The target is a restriction endonuclease from Streptomyces.

Target sequence: MNQRKEWEKYQDKVAEILSEFGFATEVEEVIEGARGRHEVDVTARIRYAGIDQLWIVECKKWKRPVPKERVLAFASIIDDVGADRGLIFAEGGFQAGAVRASRNSSITLTNLTDFVSNSENELSTIKVSGLVRRIAELENKFHAIWDLNLTERNRVHSRYVGPESFGLKEPIAVGACLSTLKDSLEAASFNRWPVPYRPLDQAEDYSNGLIDVKNWDGLLFVAEKTLETCDRIYDHMVGHGDSDIRWQDLQPPELTDLLAAIRNMRSH

Starting nanobody, numbered sequentially rather than by an antibody scheme: QVQLQESGGGLVQAGGSLRLSCAASGSIYTPKIMGWYRQAPGKQREFVAISLTGLTVEAGSVKGRFTISRDNAKNTVYLQMNSLEPEDTAVYYCNVQVGVLEYWGQGTQVTVSA

This is the structural model for those sequences.
Amino acid sequence: MNQRKEWEKYQDKVAEILSEFGFATEVEEVIEGARGRHEVDVTARIRYAGIDQLWIVECKKWKRPVPKERVLAFASIIDDVGADRGLIFAEGGFQAGAVRASRNSSITLTNLTDFVSNSENELSTIKVSGLVRRIAELENKFHAIWDLNLTERNRVHSRYVGPESFGLKEPIAVGACLSTLKDSLEAASFNRWPVPYRPLDQAEDYSNGLIDVKNWDGLLFVAEKTLETCDRIYDHMVGHGDSDIRWQDLQPPELTDLLAAIRNMRSH
Amino acid sequence: QVQLQESGGGLVQAGGSLRLSCAASGSIYTPKIMGWYRQAPGKQREFVAISLTGLTVEAGSVKGRFTISRDNAKNTVYLQMNSLEPEDTAVYYCNVQVGVLEYWGQGTQVTVSA
Repeated sequence: MNQRKEWEKYQDKVAEILSEFGFATEVEEVIEGARGRHEVDVTARIRYAGIDQLWIVECKKWKRPVPKERVLAFASIIDDVGADRGLIFAEGGFQAGAVRASRNSSITLTNLTDFVSNSENELSTIKVSGLVRRIAELENKFHAIWDLNLTERNRVHSRYVGPESFGLKEPIAVGACLSTLKDSLEAASFNRWPVPYRPLDQAEDYSNGLIDVKNWDGLLFVAEKTLETCDRIYDHMVGHGDSDIRWQDLQPPELTDLLAAIRNMRSH
Repeated sequence: QVQLQESGGGLVQAGGSLRLSCAASGSIYTPKIMGWYRQAPGKQREFVAISLTGLTVEAGSVKGRFTISRDNAKNTVYLQMNSLEPEDTAVYYCNVQVGVLEYWGQGTQVTVSA
């Protein structure tokens, strides 16, 4: 991959991480300023506390440190377009003069790894909130089945509990799994460990089916893979395609193998 | 800034062994999740092995033959592949999570001849 393609990927990653904070981002946007038009590598917009904010971002994948004149030029663009903050992401670092030029200014000098590291707690909180929102959206999607006409509702229901090939025997299995996951994400955000995880095939066995998850790595892993599975279950339920699919075919293999491994350790 | 360098692939006879390495550079903290996936010609990418804090998981099709391990001091994940079979022929990809960001390696070719 050539250097231009890697630079474009770097810009996309910067925009992606800013969007995790709730910004609406654009790549290579042209902004009208008071003195001219400017193409910025990434723009990030957010309404916070009722106030619209604009951040503009320069991405430098240079191997050499960014010099002072680049920081000063960027400061001029910030002023011209009325941005609230400017960020320069540079993998080659910054010359001492550039660092001094950024002091007590609206410019932050950083790189992708340092930015993520300096905001790890905030990003974790946002990630948990995002997962809880996805759970609520899935709960709403499953509940909306009851708004369907009787014929369609019966069709969707039969695909859930349904034909021998799908195999989820408990109509509450997804709901129980999601409810337990939501409670566990909340408890973990207050640093309460371990937290329970309820596999889809253990909906009936509330006391024997729970798995203790001891840390964020495990919880985020099972949460993400569980939500993927539930999305696929929903799509199967409302779809008109092949009814020969079993729910286990919709679960990512990583999750299936993890659950099997945990069950083996409990037996020994 | 995170760069993944995979190595250790190549051509090997059935029954042989290879050790894949994936070094994550440019990170100031240890990746929480590291793993290996593979893609055979004409097939979808599939899970091979993953290392979480305090737990490793290998896919059922390679369990007992492949072992994932990591060196946190070097931010490097390894895949020890023993008793290789022609069906293991694929491009093997490193996957690393640093904070909320996910990174994929460029892939390393493993070819197992009969």

Every structure and every effect on binding described here comes from a computer prediction, not a measurement.

The first design carries E58R/G99S, and its predicted affinity is lower than that of the starting sequence. The changes reverse a charge in CDR2 and add a small polar side chain to CDR3. Neither version of the nanobody is placed reliably on the target, so contacts cannot explain the difference.

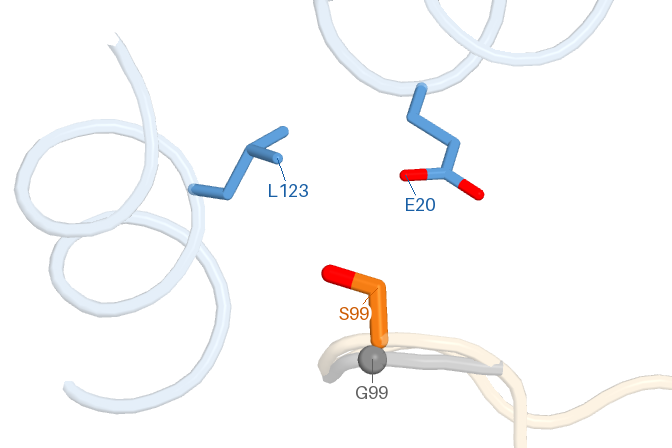
G99S near target E20 and L123, with the old binder laid onto the new pose; close-ups show the old side chain in gray, the new one in orange and target residues in blue. Throughout, dashed lines are the polar contacts of just the one model drawn; the text goes by what most predictions agree on, which may be fewer bonds.

With L55I alone, predicted binding is reduced. This CDR2 change keeps the side chain's size and greasiness but moves its branch closer to the backbone. The binding mode remains uncertain.

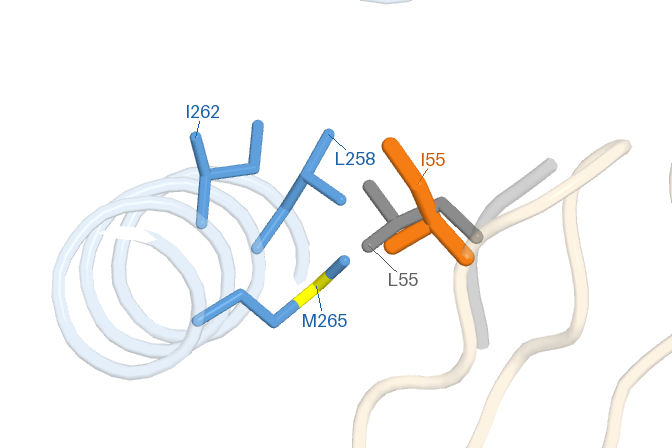
L55I with target L258, I262 and M265.

G26I/L55I/E58V is expected to be a weaker binder than the start. It puts branched hydrophobic residues into CDR1 and CDR2, again without a dependable pose to interpret.

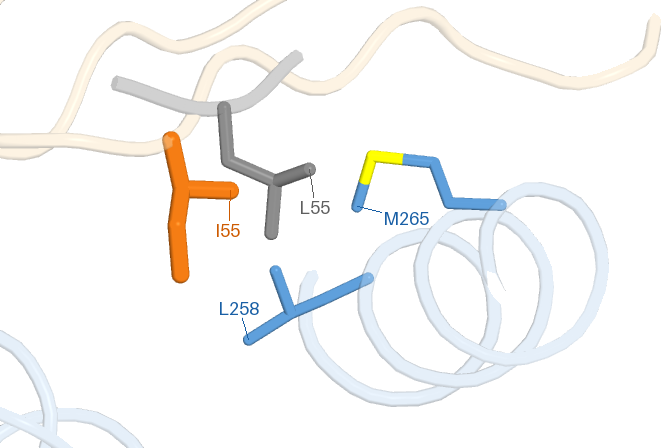
L55I with target L258 and M265.

Next is I50F, for which predicted affinity is lower. An aromatic ring replaces a smaller aliphatic group in CDR2, but the model is too unsure of the complex to show why that matters.

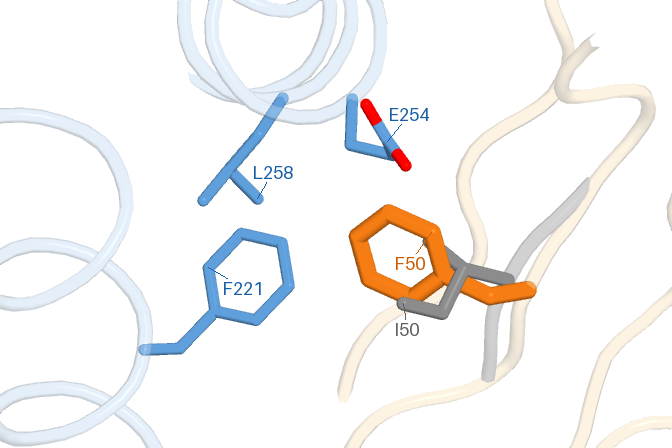
I50F with target F221, E254 and L258.

S27T/V100F improves predicted binding, and a credible pose appears. In CDR1, T27 only grazes the target's T113. In CDR3, F100 lies against L123, S124 and K127 on a target helix, where a leucine and the carbon stem of a lysine offer a ring good company. F100 looks like the larger contributor, though the changes are not tested separately. This design becomes the parent sequence.

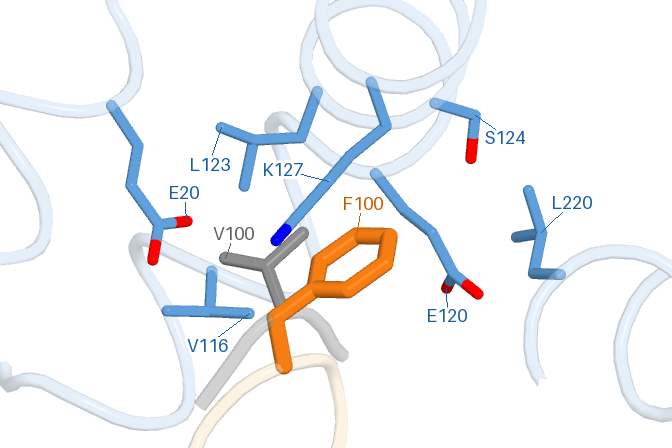
V100F with target E20, V116, E120, L123, S124, K127 and L220.

For L55V/T56M, predicted affinity is lower and the pose becomes uncertain again. In the parent sequence, the binder's L55 nestles among target L258, I262 and M265, while its T56 just brushes target A261. Valine may fit that hydrophobic patch less well than leucine, but the longer methionine next door could also be responsible.

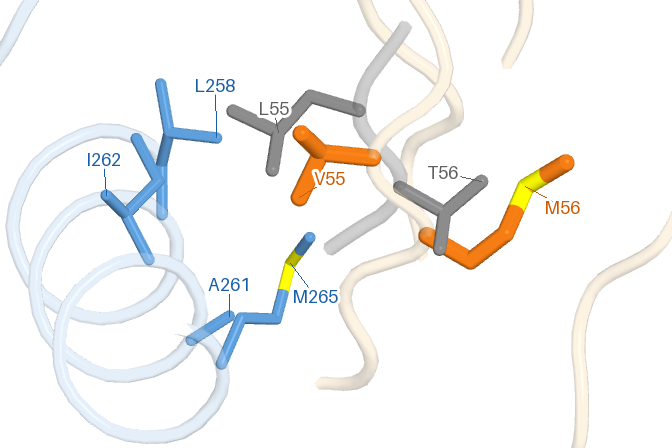
L55V/T56M with target L258, A261, I262 and M265.

L52R/V57P is expected to be a much weaker binder. Both original CDR2 residues lean on the target's L258, and V57 also meets target D257. Arginine brings a charge to a greasy contact, and proline restricts the backbone. Either could explain why no clear binding mode survives.

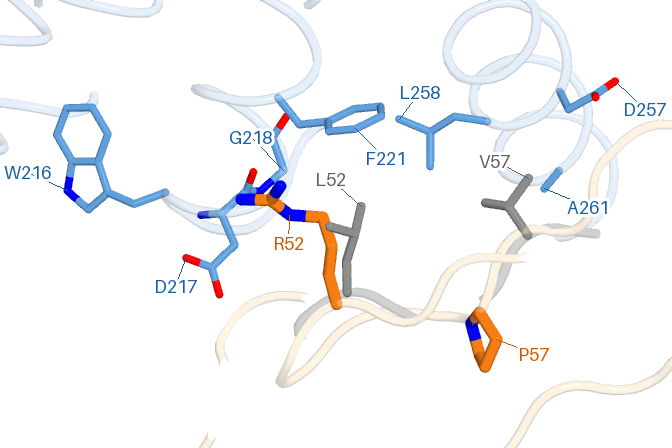
L52R/V57P laid onto the earlier design's pose, with target W216, D217, G218, F221, D257, L258 and A261.

With K32R/V57D/L101D, predicted binding is sharply reduced. The binder's K32 had formed salt bridges with target E120 and D217; arginine keeps the charge but changes its shape. The aspartates replace hydrophobic residues, V57 beside target D257 and L258, and L101 against target L112 and V116. Charge repulsion and lost packing are plausible costs, but with no trustworthy new pose they cannot be told apart.

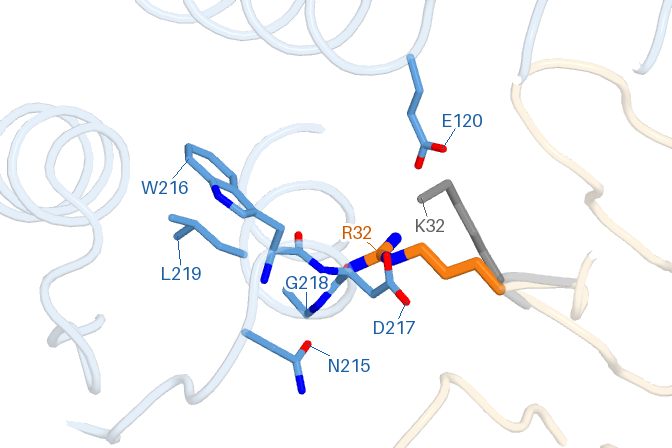
K32R laid onto the earlier design's pose, with target E120, N215, W216, D217, G218 and L219.

G26F/Y29I/G99F has a much higher predicted affinity. The binder's G99 had hardly reached target V116. F99 now sits among target F21, E120, L123, S124, K127 and L220, with a backbone hydrogen bond to K127, apparently filling a partly hydrophobic site that glycine could not. In CDR1, position 26 goes from no lasting contact to resting on target E20. Position 29 gives up target T113, S117 and a hydrogen bond to D114, and instead meets E20 and F21, bonding to E20 through its backbone.

The pose shifts as well. The binder's T27 gains hydrogen bonds to target E16 and E20, its L101 leaves target L112 and V116, and its E102 loses a backbone bond to target K13. The credit belongs to the changes as a group, and all join the parent sequence.

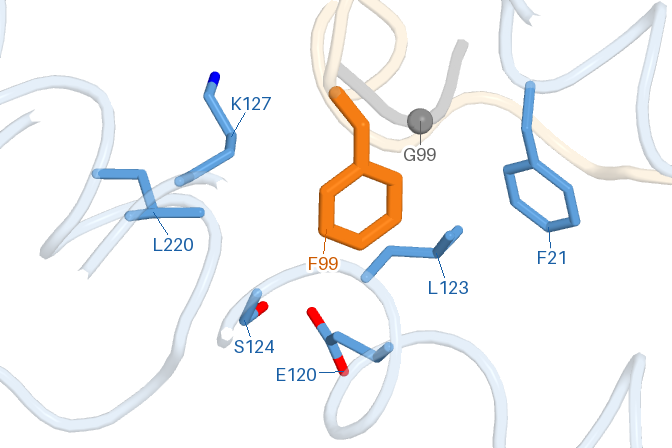
G99F with target F21, E120, L123, S124, K127 and L220, the old binder laid onto the new pose.

Q97R gives a much lower predicted affinity. Like the glutamine, this CDR3 arginine touches target F221. It adds a salt bridge to target E224 but also comes close to the like charge of K225. Meanwhile the pose moves, and the binder's T27 loses its hydrogen bonds to target E16 and E20, which may cost more than the salt bridge returns.

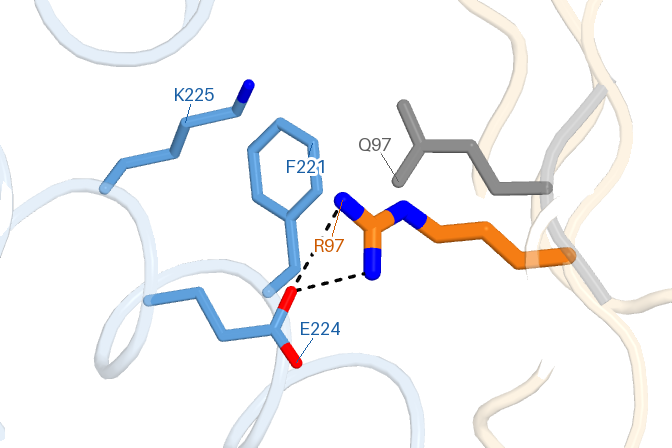
Q97R with target F221, E224 and K225.

Predicted binding is greatly reduced for T27S/L52H/G54L, which has no reliable pose. In the parent sequence, T27 bonds to target E16 and E20, L52 lies against target D217 and F221, and G54 skims target M265. Serine keeps the hydroxyl, so the CDR2 changes are the likelier suspects: histidine is more polar than leucine, and replacing glycine adds bulk and limits how the loop can bend.

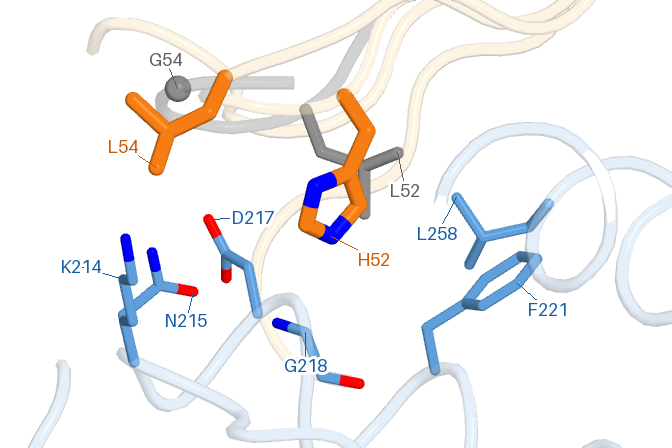
L52H/G54L with target K214, N215, D217, G218, F221 and L258.

L101A is expected to be a stronger binder and becomes the parent sequence. The leucine had pressed against target G22, whereas alanine only lightly touches E20, F21 and G22. The neighboring binder residue F100 gains contact with G22 and a backbone-to-backbone hydrogen bond with target F21, and the binder's L55 picks up target I262. Trimming the side chain seems to let CDR3 settle closer.

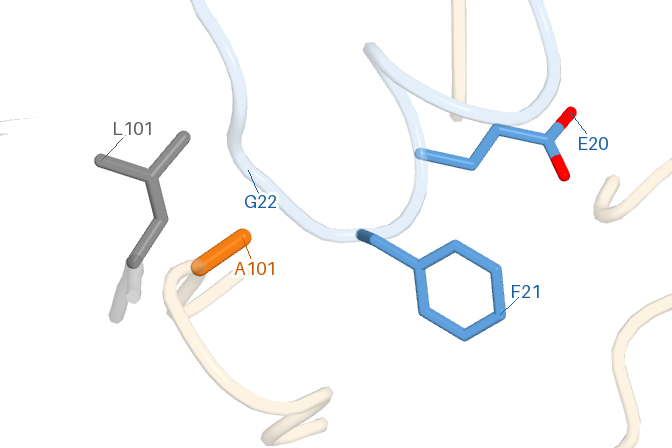
L101A with target E20, F21 and G22.

For V57T/F100Y/Y103M, predicted affinity is far lower. The more polar T57 leaves target D257 and L258 and only just reaches M265. Y100 keeps most of the phenylalanine's contacts and bonds to the backbone of target L123, but loses I126. M103 lacks the hydroxyl that Y103 offered to the backbone of target S19 and E20, and makes no consistent contact. Elsewhere, the binder's I28 and L52 gain contact with target E20 and L258 respectively, while its T53 loses a backbone bond to target D217. No single change can be blamed.

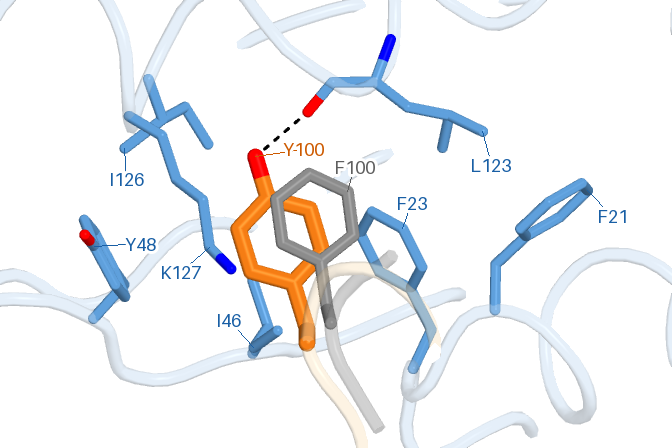
F100Y with target F21, F23, I46, Y48, L123, I126 and K127.

Q97R, now on the parent sequence containing A101, leaves predicted binding essentially unchanged and is not kept. Arginine again touches target F221, pairs with E224 and sits near K225. These local contacts match the earlier attempt, so they do not explain the different result. Perhaps the closer-seated CDR3 holds the pose steadier.

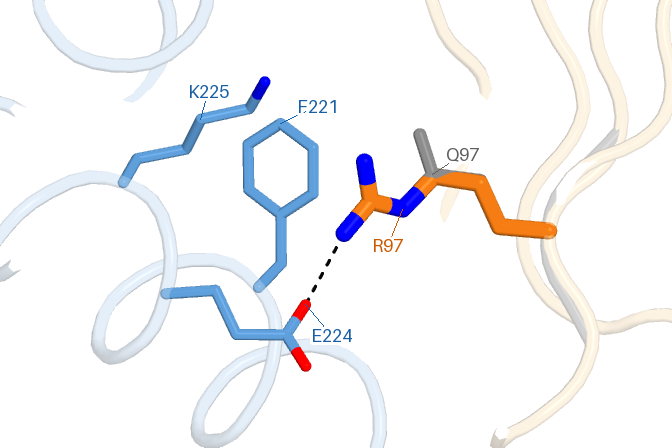
Q97R with target F221, E224 and K225.

The best design overall is G26F/S27T/Y29I/G99F/V100F/L101A, with a confidently modelled interface and a predicted affinity far above that of the start.

Final sequence: QVQLQESGGGLVQAGGSLRLSCAASFTIITPKIMGWYRQAPGKQREFVAISLTGLTVEAGSVKGRFTISRDNAKNTVYLQMNSLEPEDTAVYYCNVQVFFAEYWGQGTQVTVSA

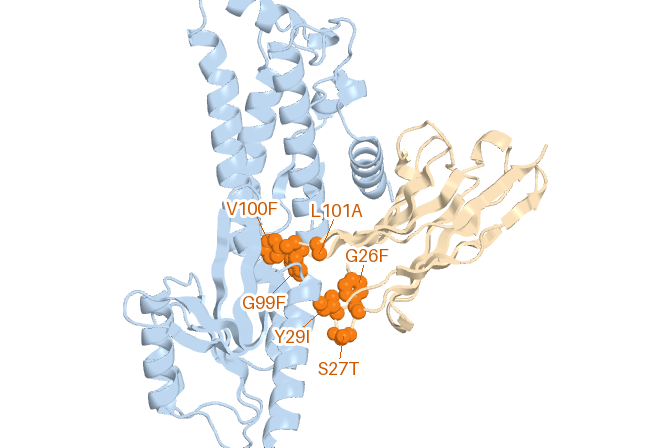
The whole final complex, with the target in pale blue, the binder in pale orange and side chains that differ from the start as orange spheres.

For this target, the predictions favor aromatic rings at binder positions 99 and 100, followed by a small residue at 101. F99 covers target F21, E120, L123 and S124, while F100 reaches a hydrophobic site that includes target F23, I46, Y48, L123 and I126. Around target E20 and F21, they favor hydrophobic residues at binder positions 26 and 29, with hydrogen-bonding hydroxyls from T27 and Y103. The binder's K32 supplies a positive charge for target E120.

On the other side of the interface, the favored design keeps aliphatic side chains at binder positions 33, 50 and 52 against target F221, and at 55 and 57 against the helix carrying target L258. The binder's T53 bonds to target D217, and framework residues Y37 and F47 meet target E254.

The predictions argue against charged or polar replacements at binder positions 52 and 57, and against swapping out L55 or Y103, although most of that evidence comes from combined changes. Arginine at 97 brings no predicted gain despite its salt bridge.